# Nanobody substitutions at the interface with a phage head-tail adapter protein

The target is the phage head-tail adapter protein from Dielma fastidiosa.

Target sequence: METTIQLFNEVSLSYDADGNANIADSRTVFAEVCSIGSNEFYKAAVNGLKASKMFRVFFADYHNENMVLFNHEVQAVYRTYYDEKSDKYELYCNEV

Starting nanobody, numbered sequentially along the chain: QVQLVESGGSLVQPGGSLRLSCAASGRPLNLGVVGWFRQAPGKEREFVAAINLVDGERNYADSAKGRFTLSRDNTKNTVYLQMNSLKPDDTAVYYCAARYSGIGTLEEDQFAYWGQGTQVTVSS

Here is the predicted structure of the unmutated complex.
Amino acid sequence: METTIQLFNEVSLSYDADGNANIADSRTVFAEVCSIGSNEFYKAAVNGLKASKMFRVFFADYHNENMVLFNHEVQAVYRTYYDEKSDKYELYCNEV
Amino acid sequence: QVQLVESGGSLVQPGGSLRLSCAASGRPLNLGVVGWFRQAPGKEREFVAAINLVDGERNYADSAKGRFTLSRDNTKNTVYLQMNSLKPDDTAVYYCAARYSGIGTLEEDQFAYWGQGTQVTVSS
């Protein structure tokens, strides 16, 4: 599924009194949203992570941000992979 | 949000040992990296050690290698820093720091959450 996501660094995140996320600096980029495969889900779960989604972003759009906002949900990047054939980064994310 | 509370800081003699604890509470508790920094009077805060909770990798500053050991207790959401062979130069306030993301560097500006610090004093 193609969409947009916001990339940001964790230190830019704060929460207001109602529990809503506030992000001081973010960048909106195009992304392909992918499901987490069962092997990746199990590997993350062994380490206590609830893997959620993988996002594919163009190489030029990724500046090593460690957080993603998608559908009003804050997610943490726990692993990246650069796919040379497509010139895209794969960002593996867990729920926060 | 997550809150970090350090404990275990004390006065010890040179050559002694201490175990520092960093207990995480609040929500959510699925932290990606927990680290220790320290700041001696009049000096900049410096990296000591960190554990990546995603893959279990541990990193130590040169000053800590061979003397300090990280461990974790997943049931208590606690990371420990075992400090052995303590020297006067280890005297500092030790801070626990954390972030949810498992990626990134170990520079202090990569850590969003910080404890209040615990004093370690190594003196005769």

All structures and binding outcomes described here are computed, not measured.

## The CDR3 core

In trial 1, R99H is expected to reduce affinity sharply. Binder R99 only grazes target E10 and N66, yet with histidine the nanobody cannot be placed reliably on the target. Such light contacts do not explain the loss, though the arginine may help shape CDR3. The starting design remains the baseline.

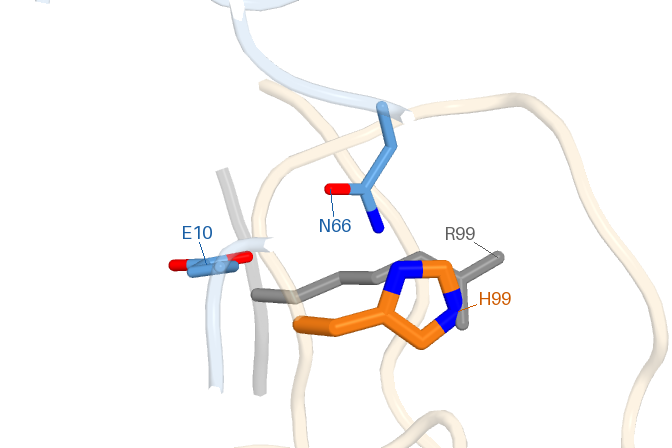
R99H beside target E10 and N66, with the old side chain in gray, the new one in orange and target residues in blue. Only one of the repeated predictions is pictured each time, with dashes for its possible hydrogen bonds; the text goes by what most predictions agree on, which may be fewer bonds.

Trial 2 introduces G102P, and predicted affinity rises. The glycine forms a main-chain hydrogen bond with the backbone of target V77, whereas proline rests against target Y78. The backbone of binder I103 gains a hydrogen bond to target N66, while binder V54 and I103 lose their contacts with target Y78 and R79, respectively. The proline ring plausibly stiffens the loop while offering a nonpolar face to the tyrosine. G102P enters the baseline.

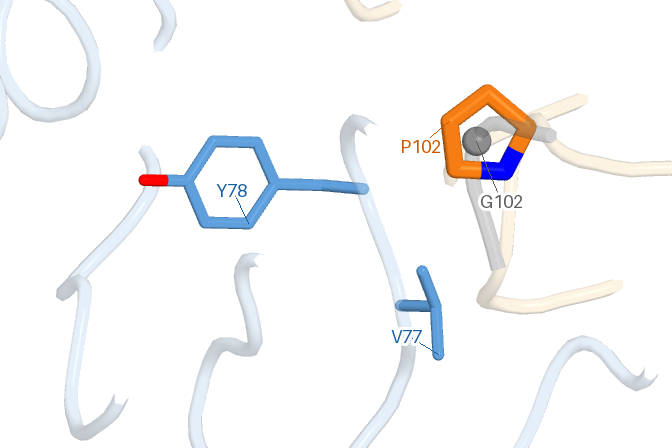
G102P with target V77 and Y78.

With S101R+P102E, trial 3 comes out far behind in the prediction. In the baseline, binder S101 hydrogen-bonds to target E10, N66 and V77, and binder P102 lies against target Y78. The variant has no dependable binding geometry. Two long, charged side chains may fit poorly where compact ones sat, but their effects cannot be separated.

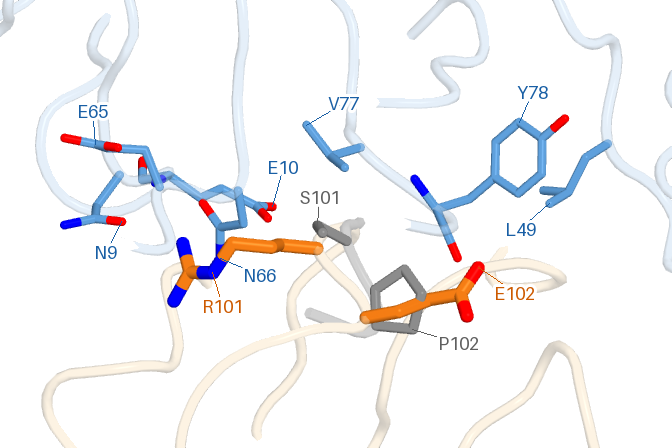
S101R+P102E superimposed on the baseline pose, with target N9, E10, L49, E65, N66, V77 and Y78.

Predicted affinity falls steeply with P102S in trial 4. Serine trades the proline's packing against target Y78 for a hydrogen bond to that residue's backbone, and binder I103 loses its bond to target N66. The new polar contact apparently cannot replace the ring's shape and rigidity, and P102 stays.

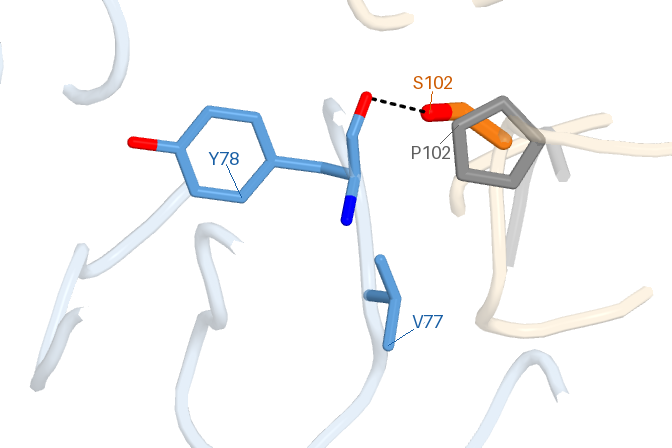
P102S with target V77 and Y78.

Y100H, in trial 5, is expected to enhance affinity. Like tyrosine, histidine sits against target E10 and V96 and bonds to E10 through its backbone, but it adds a side-chain hydrogen bond to that glutamate. Binder Y113 also gains a bond to target E10, while binder S101 loses its own and binder I103 leaves target Y78. The shorter ring probably places a donor where the carboxylate can reach it. Y100H is carried forward.

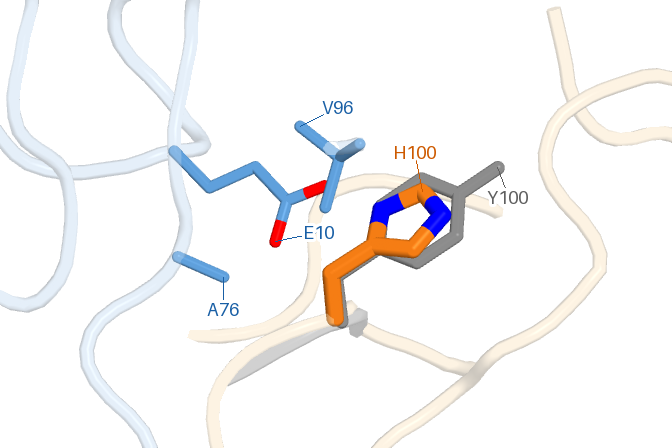
Y100H with target E10, A76 and V96.

## The CDR2 edge

Trial 6, V54I, leaves predicted affinity about the same. Both side chains make nonpolar contact with target L49, although the variant lacks the hydrogen bond from its backbone to target N47. Neither that bond nor the extra carbon appears decisive, and the baseline keeps valine.

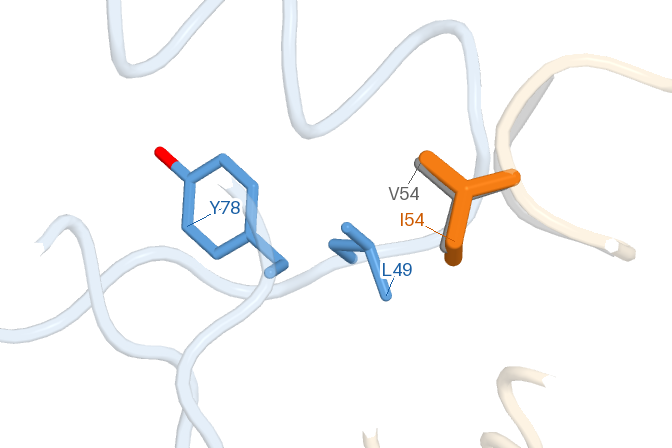
V54I with target L49 and Y78.

## CDR3 around target E10 and N66

In trial 7, H100L brings a large fall in predicted affinity. Leucine preserves the backbone bond to target E10 and the packing against E10 and V96, but its side chain cannot hydrogen-bond. The bonds from binder Y113 to target E10 and binder V54 to target N47 also disappear. New contacts from binder R27, N30 and I103 to target V96, G48 and N64, respectively, do not compensate. Together with Y100H, this suggests that the glutamate needs a well-placed polar partner.

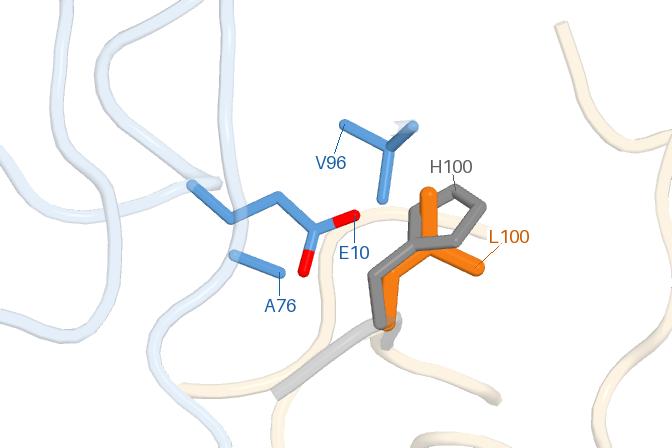
H100L with target E10, A76 and V96.

R99W comes out behind in the prediction in trial 8. Tryptophan presses against target E10, which arginine only brushes, but binder H100 loses contact with target V96. Binder V54 also parts from target N47 and L49, with binder L31 meeting L49 instead. The bulky, uncharged ring may gain its contact by shifting the surrounding loops. R99 is retained.

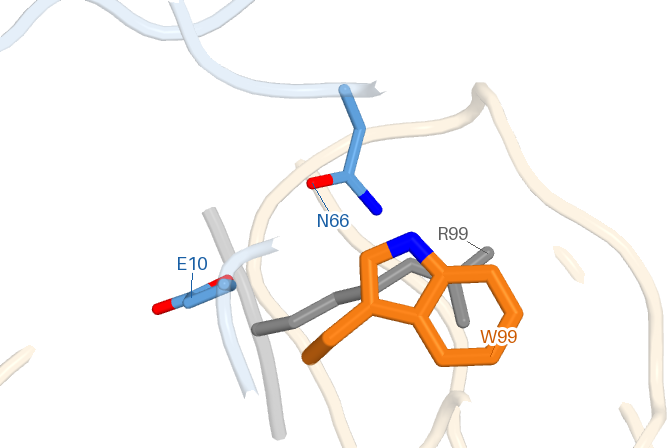
R99W with target E10 and N66.

Trial 9 tests S101A, which is expected to reduce affinity. Alanine still touches target N66 and gains a backbone bond to target E10, but lacks the hydroxyl that bonds to the backbone of target N66 and V77. Binder P102 and I103 gain packing against target V77 and Y78, respectively, while binder V54, I103 and Y113 lose hydrogen bonds. The hydroxyl seems to anchor the loop in a way that packing does not replace.

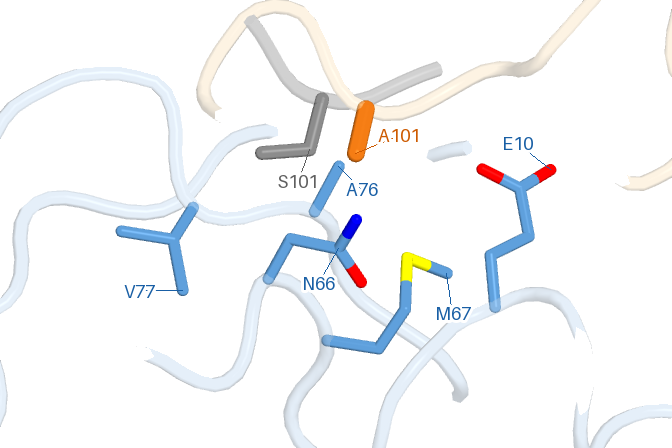
S101A with target E10, N66, M67, A76 and V77.

For T105G+Y113H in trial 10, predicted affinity rises. Binder position 105 has no persistent target contact before or after, and histidine at 113 keeps the tyrosine's hydrogen bond to target E10. Binder V54 loses its backbone bond to target N47. These contacts do not account for the gain. Glycine might ease a turn, or histidine might suit the glutamate better, but neither substitution is tested alone. Both join the baseline.

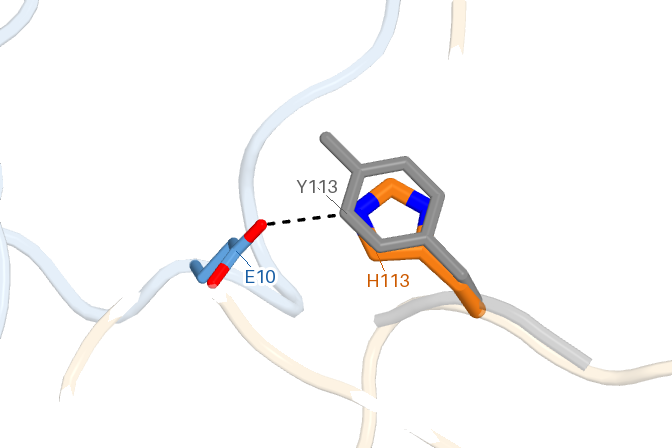
Y113H with target E10.

Trial 11, I103N, comes out far behind in the prediction. Isoleucine lies against target N66 and V77, with its backbone bonded to N66. Asparagine gives up all of this and meets target Y78 instead, while binder V54 gains contact with target N47. A branched, nonpolar side chain probably seats this part of the loop better than a polar amide, which is costly to remove from water.

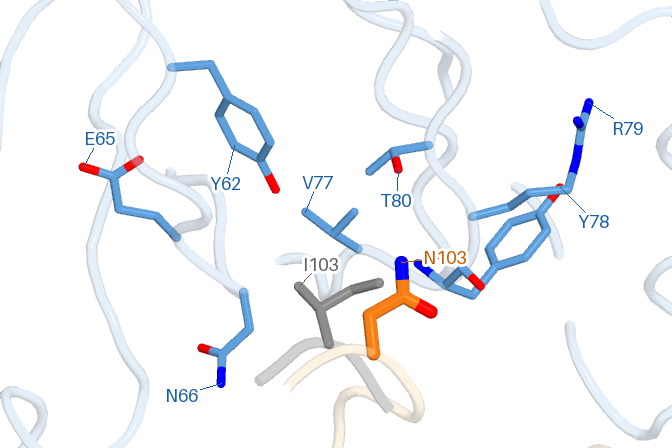
I103N with target Y62, E65, N66, V77, Y78, R79 and T80.

## CDR1 and the target's C-terminal end

In trial 12, P28A is expected to enhance affinity. Alanine maintains the proline's contact with target V96, and binder N30 regains a hydrogen bond to the backbone of target E95 that is also present in the starting design. Removing the ring may free CDR1 to settle against this strand, with a methyl group sufficient for the nonpolar contact. P28A becomes part of the baseline.

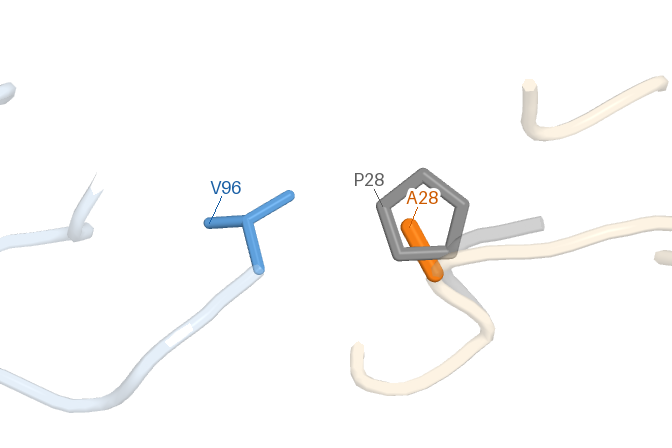
P28A with target V96.

## The surface around target V77, Y78 and L49

Predicted affinity falls sharply with S101N in trial 13. Baseline S101 nestles against target N66 and bonds to the backbone of target V77, whereas the asparagine variant yields no reliable placement. Alongside the alanine result, this suggests that the site requires both hydrogen bonding and small size, since even a modestly larger polar group fares badly.

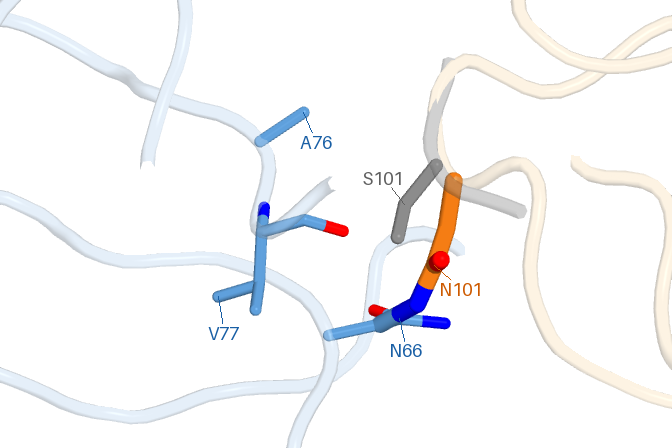
S101N with target N66, A76 and V77.

P102Q puts trial 14 behind in the prediction. The proline's close contact with target Y78 gives way to glancing contacts with target L49, V77 and Y78, while binder V54 picks up target N47. Like serine, glutamine presumably lacks the compact, constrained shape that suits this position.

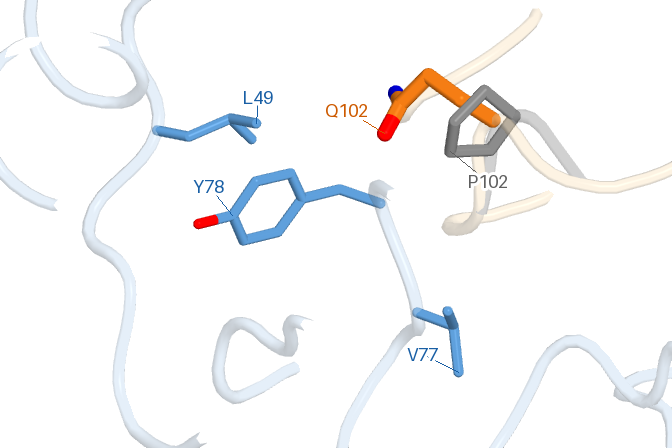
P102Q with target L49, V77 and Y78.

Trial 15 introduces V54L, and predicted affinity is essentially unchanged. Leucine leans on target L49 just as valine does. Since isoleucine behaves similarly, this edge appears indifferent to the exact branching of an aliphatic side chain. V54 remains in the baseline.

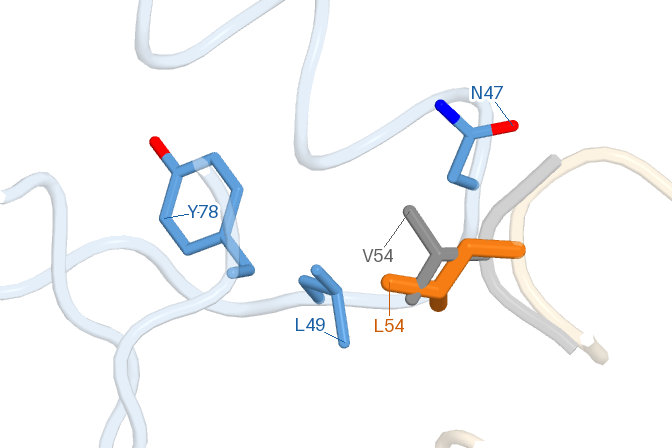
V54L with target N47, L49 and Y78.

## The base of CDR3 near target V11

A112I, in trial 16, is expected to reduce affinity greatly. Isoleucine keeps the alanine's contacts with target E10 and V11 and also reaches target L13. Binder R99 and S101 gain contacts with target E10, as does binder V54 with target N47. However, binder H113 loses its hydrogen bond to target E10, and binder A28 separates from target V96. The added bulk may displace interactions worth more than those it creates, and A112 stays.

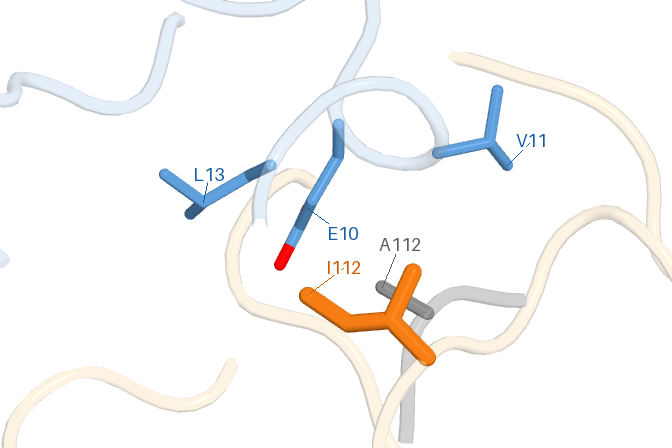
A112I with target E10, V11 and L13.

With D109E, trial 17 comes out level in the prediction. Either acidic side chain only skims target V11, so lengthening it at the same charge probably changes little at the interface. The substitution is not adopted.

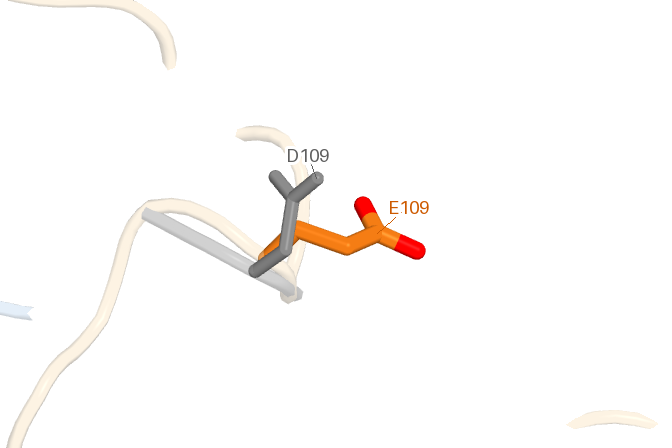
D109E, with no target residue near enough to be drawn.

In trial 18, F111Y has no appreciable effect on predicted affinity. Both aromatic rings make only marginal contact with target V11. Binder S101 recovers a hydrogen bond to the backbone of target N66 without evident benefit, and the baseline keeps F111.

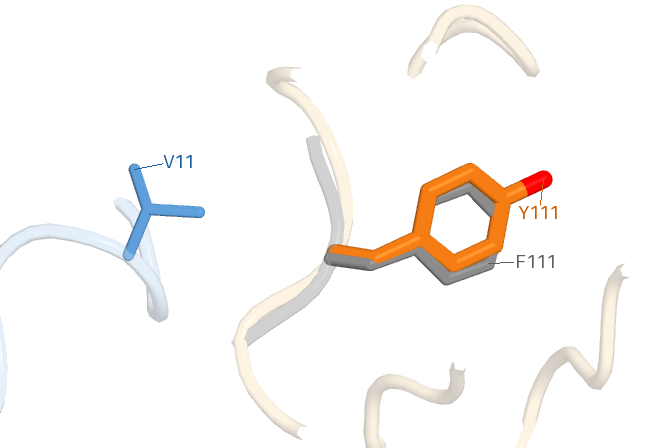
F111Y with target V11.

## The whole interface

The best design carries P28A+Y100H+G102P+T105G+Y113H. It comes out far ahead of the starting nanobody in the prediction, and its interface is modelled with confidence.

Final sequence: QVQLVESGGSLVQPGGSLRLSCAASGRALNLGVVGWFRQAPGKEREFVAAINLVDGERNYADSAKGRFTLSRDNTKNTVYLQMNSLKPDDTAVYYCAARHSPIGGLEEDQFAHWGQGTQVTVSS

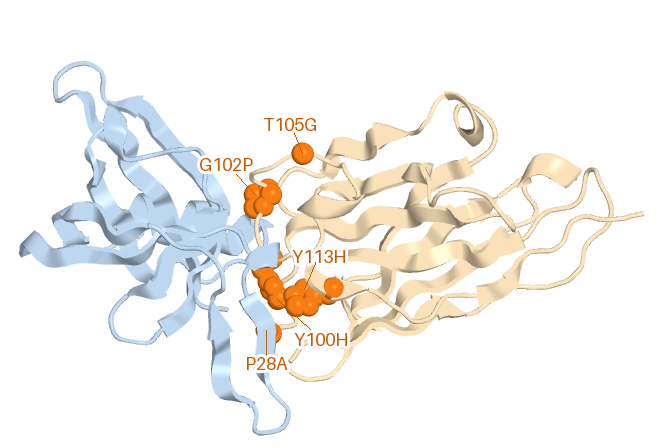
The final complex, with the target in pale blue, the binder in pale orange and side chains that differ from the start as orange spheres.

The predictions favor a binder whose CDR3 spans target E10, N66 and the V77–Y78 strand. At binder position 100 they prefer histidine, which both contacts and hydrogen-bonds to target E10. It is best followed by a small hydroxyl-bearing serine at 101 for the target backbone, a rigid proline at 102 against target Y78, and a nonpolar isoleucine at 103 against target N66 and V77. Arginine is preferred at binder position 99 despite its sparse contacts, as is a small alanine at 112. Binder H113 gives target E10 another polar partner, although its advantage is seen only together with G105.

Around this core, the predictions favor alanine at binder position 28 beside target V96. They accept valine, isoleucine or leucine at binder position 54, and tolerate the conservative substitutions at 109 and 111. They disfavor added bulk at binder positions 101 and 112, loss of side-chain hydrogen bonding at 100 and 101, polar replacements at 102 and 103, and the aromatic rings tried at 99, even where such substitutions create new contacts.